Engineer: A methionine sits in a loop of the target, among the helices that form this site. The target is a biliverdin-producing heme oxygenase from Gemmatimonas sp., with this sequence: MTHAEPLSSNSSALALLKSATQHEHEALDTALDLMNPEIDADTYRGHLEAFFGIYAPMEHALSAVEGWSEQGIDLPARCKAEALRADLVTLGVAEPDALPMCQTLPSLPGLATAFGSLYVLEGASLGGRIISRHVEKQFGYTAAHGARYFNGYGARTGEMWMTFRSAVDAYGGEPGRQDEMIAGALATFVAFRQWCAQRATA

The starting design, an 85-residue minibinder, is: MNKEKREIIEEKREKIRKMYKEGKLTKFMYNVLMAFAKDFEKDKEIGDDPKEVLKKFKSELLDLLLSGGYFFDKENVYKIVKELM

Predicted structure:
Amino acid sequence: MTHAEPLSSNSSALALLKSATQHEHEALDTALDLMNPEIDADTYRGHLEAFFGIYAPMEHALSAVEGWSEQGIDLPARCKAEALRADLVTLGVAEPDALPMCQTLPSLPGLATAFGSLYVLEGASLGGRIISRHVEKQFGYTAAHGARYFNGYGARTGEMWMTFRSAVDAYGGEPGRQDEMIAGALATFVAFRQWCAQRATA
Amino acid sequence: MNKEKREIIEEKREKIRKMYKEGKLTKFMYNVLMAFAKDFEKDKEIGDDPKEVLKKFKSELLDLLLSGGYFFDKENVYKIVKELM
Repeated sequence: MTHAEPLSSNSSALALLKSATQHEHEALDTALDLMNPEIDADTYRGHLEAFFGIYAPMEHALSAVEGWSEQGIDLPARCKAEALRADLVTLGVAEPDALPMCQTLPSLPGLATAFGSLYVLEGASLGGRIISRHVEKQFGYTAAHGARYFNGYGARTGEMWMTFRSAVDAYGGEPGRQDEMIAGALATFVAFRQWCAQRATA
Repeated sequence: MNKEKREIIEEKREKIRKMYKEGKLTKFMYNVLMAFAKDFEKDKEIGDDPKEVLKKFKSELLDLLLSGGYFFDKENVYKIVKELM
């Protein structure tokens, strides 16, 4: 018990988090089906409505967690509910704040779990070049009109990802934190997927 | 679009379909690759030389998939692109 082999130098907290959550990530991608060549504009808007119902309450909960700035995370700069709100207004949703909000989001007992949830939210927005390219081809939507969310942080997207990755690796240097991060990410992926499925049948 | 470019792209589509049937691609990745092939076929700035078409196909596909960073494992991207070419 008092002597343990150190983890391999090629195992980072981010790499472990990604490998541990890959199945749920793929399940969410499959359920959303955003790259469907026949996706229509109503389905796209419905996904953004569902996303707003996750991001708005999750970002509120994340903002109540202490320790972000000490870990190099400017949490307000990472919030995406405003981009989703702007997209929804542009696409004809007059009052995005009146949309249904997810009631089944995981609790955030501490910063490690919160890092896991933020990982899911960052991942969903940072893969956006592939999605935003497809959406532009299908509907003509751009960062200025209907696809701000999927255009990520624009020119800052690489910087934002590198800062987040560095923070995950630095904070997650302890195995106990890694387990909590993974649990938070998995719970958030599951909630995200279940919510999007509920909204698709409404 | 010339006949040779169309034939090259159709060959890539068949490889993508085969990889999907073999369970090597998720539905998401299948759709990404098929959308890319469609867009590449329509790009009038791509010339007619088969060697240049293949070179551009590979480089632009790799750029796209690597830009997806968070979505895709980098080693899996290289494996998919290598098998497709």

How do they meet?

Analyst: All structures and outcomes here are computed predictions, with nothing measured. That methionine, the target's Met35, lies against Phe28, Asn31 and Val32 in the binder's second helix. The binder's third helix meets the target's Arg129 and Ile130, and the following loop brings Tyr70, Phe71 and Phe72 to the site. Each variant is compared with the template, the best design so far.

Engineer: Does Phe28Lys/Asn31Ile make the binder weaker?

Analyst: Yes, it is predicted to be weaker. Lys28 forms a salt bridge with the target's Asp29 but gives up the ring's packing on Met35 and Ile131, while Ile31 still touches Met35. The binder shifts, and its salt bridges to Asp33 and Arg133 break, though one forms to Lys137. Losing nonpolar cover is a plausible cause, but the swaps aren't separated.

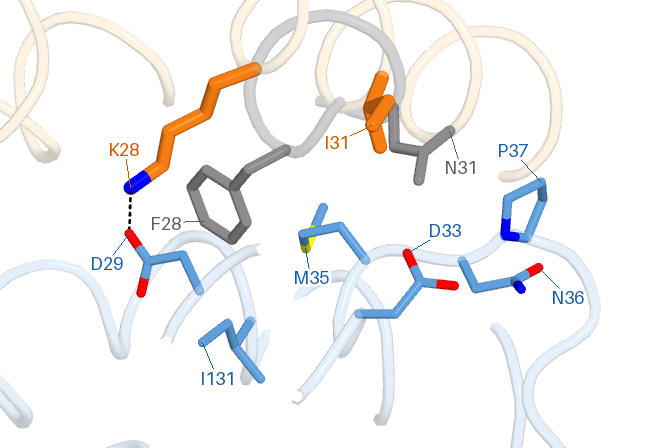
Phe28Lys/Asn31Ile near the target's Asp29, Met35 and Ile131, with old side chains gray, new ones orange and target residues blue. The close-ups each come from a single predicted structure, whose polar contacts are dashed; the description keeps to bonds found in a majority of the models.

Engineer: Does Asn31Gln/Asp63Ser reduce affinity?

Analyst: No, predicted affinity stays about level. The longer Gln31 keeps the target's Met35 and adds a hydrogen bond to its Asp33. In the third helix, Ser63 loses a faint contact with the target's Arg129. An extra hydrogen bond doesn't guarantee a gain, and the template stays.

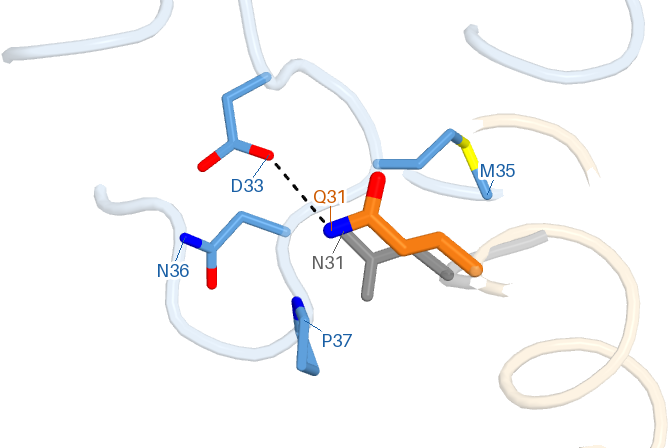
Asn31Gln beside the target's Asp33 and Met35.

Engineer: How would you classify Val32Phe/Leu64Ile: enhancing, reducing or neutral?

Analyst: Roughly neutral in the model. Phe32 touches the same target residues as valine, Met35 and Ile130, while position 64 moves from Ile130 to Arg133 as the binder shifts. The added bulk seems to be accommodated without benefit, and neither swap is kept.

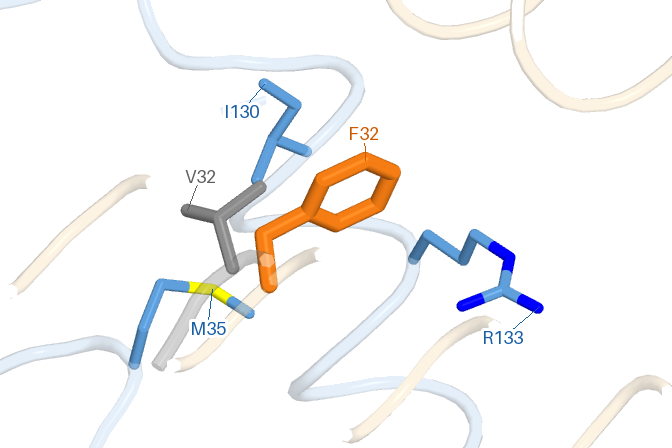
Val32Phe with the target's Met35, Ile130 and Arg133.

Engineer: Does Val32Thr/Ala35Val retain, exceed or fall short of the template's binding?

Analyst: It is predicted to exceed it. The binder's Ala35 only grazes the target's Met35 and His134, whereas valine packs against both and reaches Pro37. Thr32 keeps the target's Ile130 but leaves Met35. The binder's Phe28 also gains Ile130, and its Asn31 hydrogen-bonds to Asp33. Valine's extra methyl groups may fill a gap, though the credit belongs to the pair. Both enter the template.

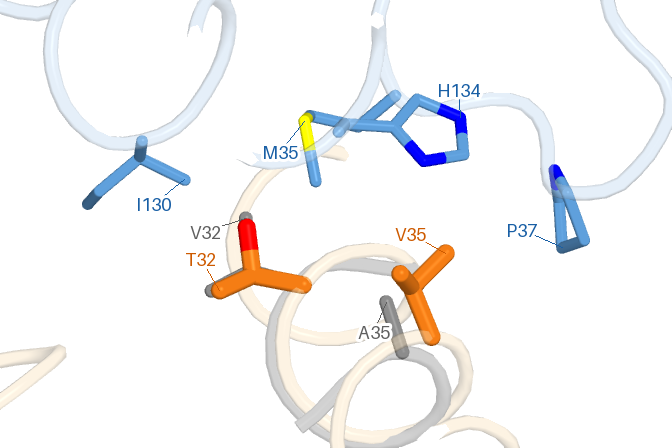
Val32Thr/Ala35Val with the target's Met35, Pro37, Ile130 and His134.

Engineer: Is Lys38Met/Asp39Glu expected to enhance or reduce affinity?

Analyst: It is expected to reduce it. The binder's Lys38 pairs with the target's Glu38, and uncharged methionine finds no lasting partner. Glu39 keeps aspartate's salt bridge to the target's Arg133 and its packing on Lys137. The lost charge pair is the visible cost, but the longer acid may contribute.

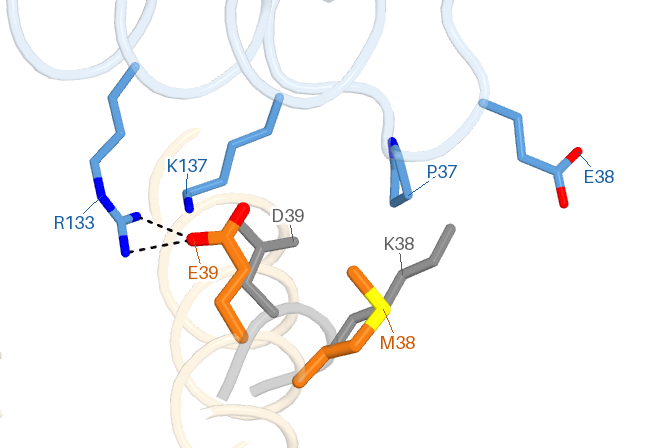
Lys38Met/Asp39Glu facing the target's Glu38, Arg133 and Lys137.

Engineer: Does Lys27Tyr/Tyr70Asp still hold the target as well as before?

Analyst: Yes, and even better, by prediction. Tyr27 replaces a salt bridge to the target's Asp33 with a hydrogen bond, and packs on both Asp33 and Thr30. In the binder's loop, Tyr70 rests on the target's Leu126 and Trp161. Aspartate gives up Leu126 but hydrogen-bonds to Trp161 and forms a salt bridge with Arg165, so an acid appears well matched to those donors. Either swap could drive the gain, and both are carried forward.

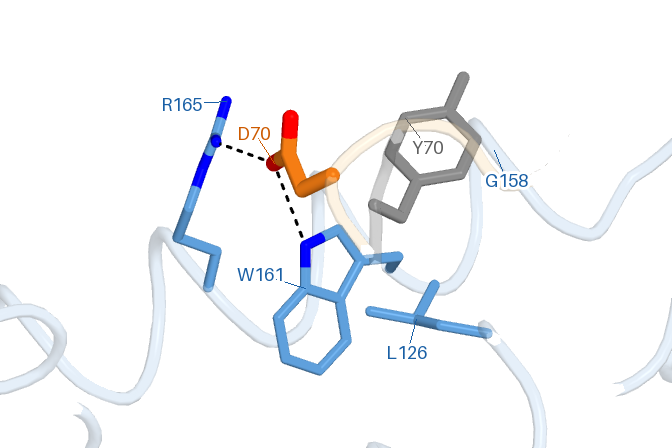
Tyr70Asp among the target's Leu126, Trp161 and Arg165.

Engineer: Does Met34Leu/Phe57Tyr make it a weaker binder?

Analyst: No, the model makes it a stronger one. Leu34 just brushes the target's Pro37, which methionine doesn't steadily reach. Position 57 stays off the target with either ring, and the binder's Thr32 loses Ile130. These contacts don't explain the gain, which might come from within the binder's fold. Both swaps join the template.

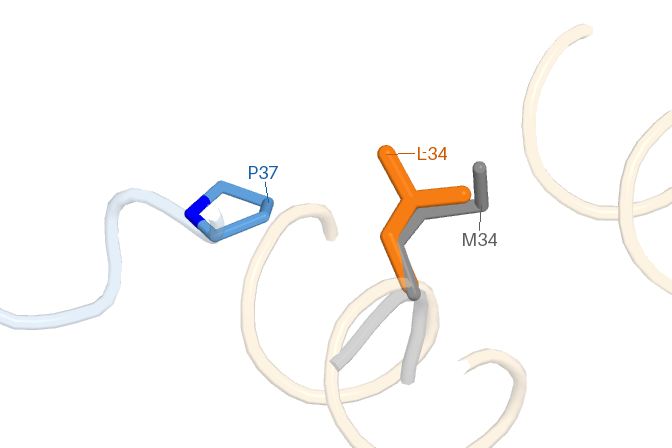
Met34Leu near the target's Pro37.

Engineer: Does Asp39Glu/Lys58Arg lower affinity?

Analyst: Yes, it lowers the predicted affinity. Glu39 again keeps the target's Arg133 and Lys137, and position 58 has no stable target contact either way. The binder's Phe28 loses Asp29, while its Phe36 and Phe71 gain packing. No clear cause emerges, but even swaps that preserve charge can carry a cost.

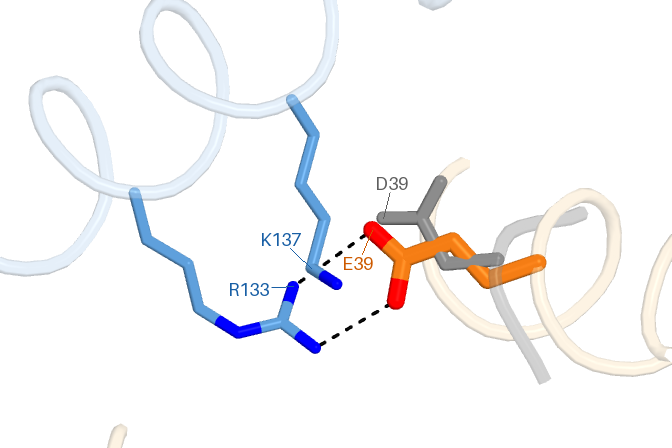
Asp39Glu with the target's Arg133 and Lys137.

Engineer: Which class does Asp39Glu/Phe71Tyr fall into?

Analyst: Affinity-reducing, as modelled. The binder's Phe71 lies on the target's Leu126, Gly127 and Ile130. Tyrosine gains His25 and a hydrogen bond to Asp29 but loses Ile130, so its hydroxyl may draw the ring away from a useful nonpolar contact. Glu39, its partners unchanged, remains a suspect too.

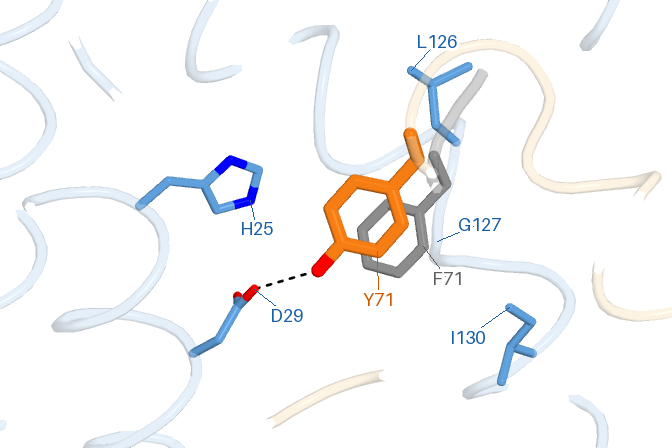
Phe71Tyr among the target's His25, Asp29, Leu126, Gly127 and Ile130.

Engineer: Does Gly68Ala/Phe71Tyr match, beat or trail the template?

Analyst: It trails in predicted binding. Tyr71 makes the same trade, losing the target's Ile130 for His25 and Asp29. At the end of the third helix, Ala68 adds a light touch on Ile130 to glycine's on Leu126, and the binder's Thr26 loses Glu26. Tyrosine now fares worse with two different companions, which suggests this surface prefers phenylalanine.

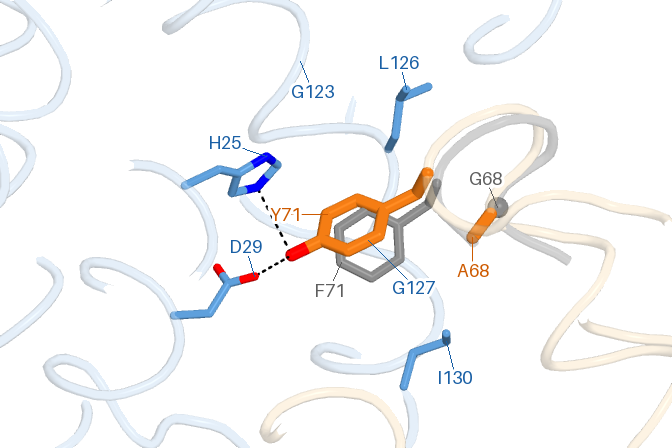
Gly68Ala/Phe71Tyr with the target's His25, Asp29, Leu126 and Ile130.

Engineer: Should we expect Leu33Phe/Asp39Glu to enhance or reduce affinity?

Analyst: Expect a large reduction. The binder's position 33 makes no steady target contact before or after, and Glu39 keeps Arg133 and Lys137, so the contacts don't account for it. A bulkier ring might disturb the binder's own packing. Every variant with Glu39 has fared worse, perhaps because its extra flexibility brings no new partner, but it never appears alone.

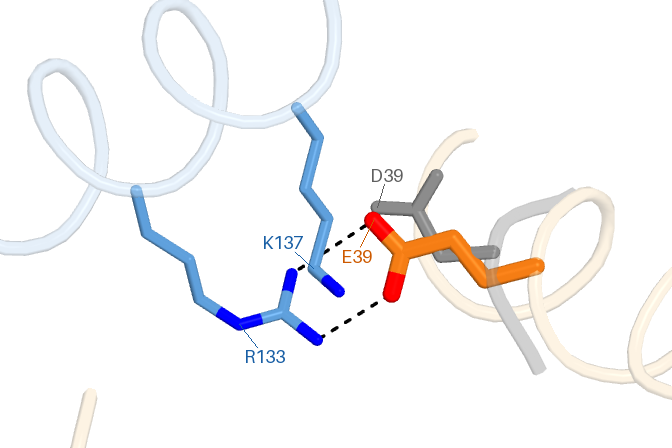
Asp39Glu beside the target's Arg133 and Lys137.

Engineer: Does Val35Ala/Asp70Tyr hold on as well as the template?

Analyst: No, its predicted hold is far weaker. Both swaps restore starting residues. Ala35 loses the target's Pro37 and only skims Met35 and His134. Tyr70 packs on the target's Lys18 and His25 and hydrogen-bonds to His25, but forfeits aspartate's bonds to Trp161, Arg165 and Lys18. The loss plausibly reflects two anchors weakening together.

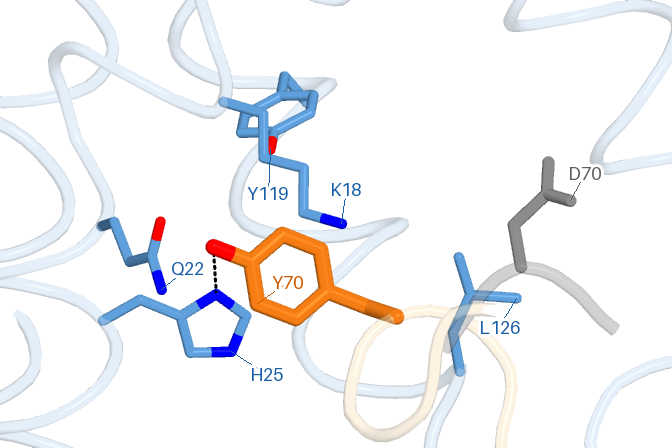
Asp70Tyr near the target's Lys18, Gln22 and His25, with the old binder laid onto the new pose.

Engineer: Does Ile9Val/Gly68Ala weaken binding?

Analyst: No, computed binding is about unchanged. Position 9, in the first helix, stays off the target. Ala68 packs on the target's Ile130, where glycine merely brushes Leu126. Alanine seems tolerated, which points further toward Tyr71 as the cost in their earlier pairing. The template stays.

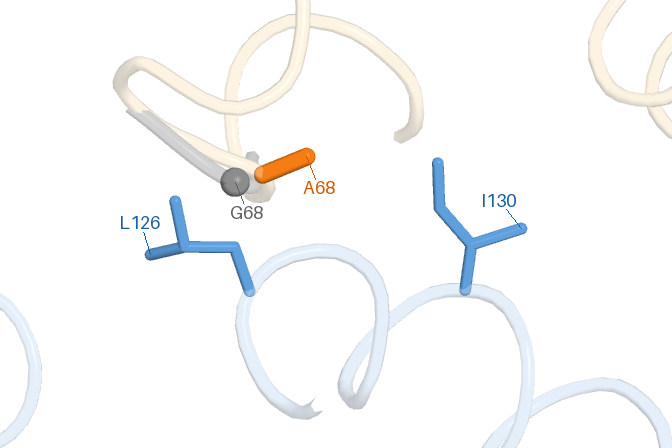
Gly68Ala with the target's Leu126 and Ile130.

Engineer: Does Asn31His/Ser67Tyr reduce affinity?

Analyst: Yes, sharply in the prediction. His31 keeps the target's Met35 but loses asparagine's hydrogen bond to Asp33. Ser67 lightly touches the target's Arg129 and Ile130, whereas tyrosine packs on Arg129 and gains a backbone hydrogen bond with it. The binder's Thr32 slips from Met35 to Ile130. The lost bond or the added bulk could be responsible.

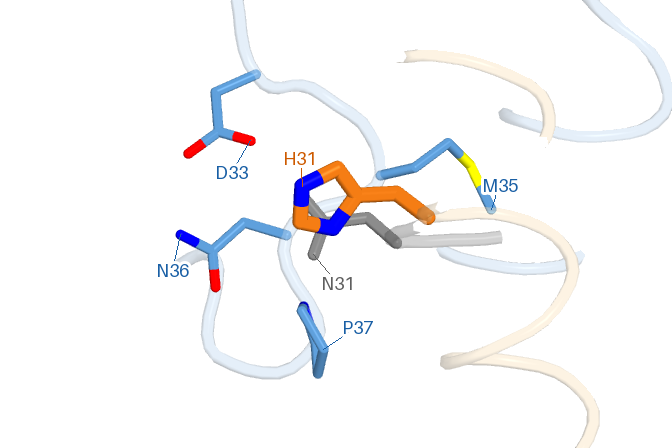
Asn31His beside the target's Asp33 and Met35.

Engineer: Is Phe28Lys/Val35Leu enhancing, reducing or neutral?

Analyst: Strongly reducing, by prediction. Lys28 again pairs with the target's Asp29, abandoning Met35, Ile130 and Ile131. Leu35 keeps valine's partners, but the binder's Asp39 loses its salt bridge to Arg133. Both Lys28 variants fare worse, suggesting that a charge pair can't replace the ring's packing, though leucine's size may add to the damage.

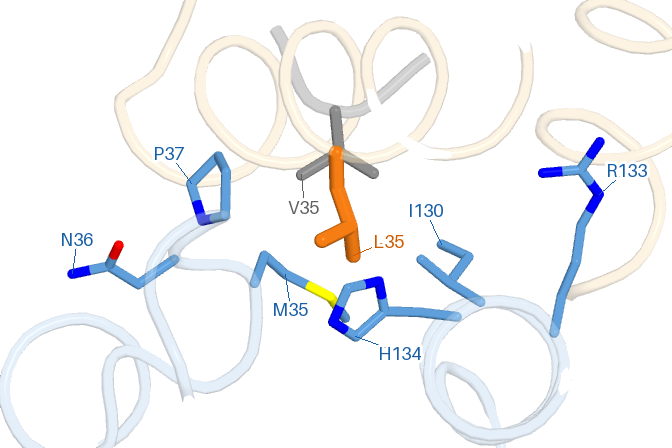
Val35Leu with the target's Met35, Pro37 and His134.

Engineer: Does Tyr27Lys/Val35Ala retain, exceed or fall short of the template's binding?

Analyst: It falls short in the model. Lys27 regains the salt bridge to the target's Asp33 but loses the packing on Thr30. Ala35 again retreats from Met35, Pro37 and His134, and the binder's Lys38 loses its hydrogen bond to Pro37's backbone. The drop is smaller than when Ala35 accompanies Tyr70, hinting that Asp70 matters more than Tyr27.

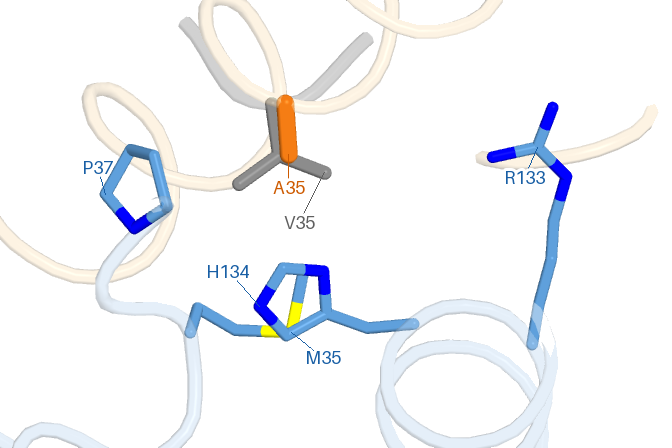
Val35Ala with the target's Met35, Pro37 and His134.

Engineer: Which design comes out best overall?

Analyst: The template carrying Lys27Tyr/Val32Thr/Met34Leu/Ala35Val/Phe57Tyr/Tyr70Asp. It is predicted to bind far better than the start, with a confidently modelled interface. Its sequence is: MNKEKREIIEEKREKIRKMYKEGKLTYFMYNTLLVFAKDFEKDKEIGDDPKEVLKKYKSELLDLLLSGGDFFDKENVYKIVKELM

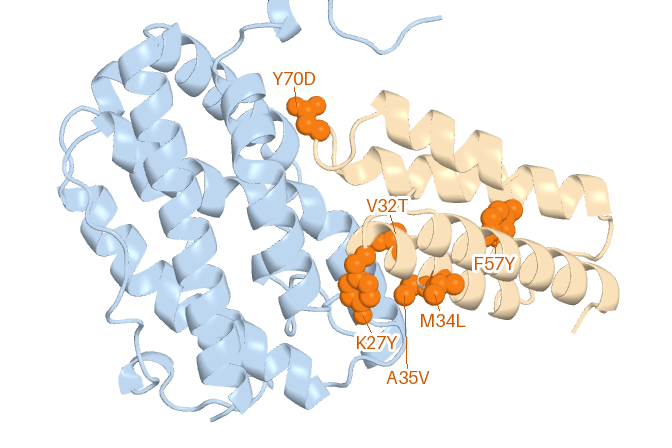
The final complex, with the target pale blue, the binder pale orange and side chains that differ from the start as orange spheres.

Engineer: What does this target want from a binder?

Analyst: The predictions favor a nonpolar center with well-placed polar groups around it. The binder's Phe28 covers the target's Met35, Ile130 and Ile131, and a compact valine at 35 fits against Met35, Pro37 and His134. Phe71 lies over the target's Leu126, Gly127 and Ile130, with the binder's Leu64 and Phe72 also on Ile130.

Around that center, they favor an aspartate at 70 for the target's Trp161 and Arg165, another at 39 for Arg133, and a lysine at 38 for Glu38. Tyrosine at 27 and an amide at 31 supply hydrogen bonds to the target's Asp33.

They disfavor lysine at 28, alanine or leucine at 35, glutamate at 39, tyrosine at 70 or 71, and the variants with rings at 31, 33 or 67. Since the swaps all come in pairs, each single preference remains an inference.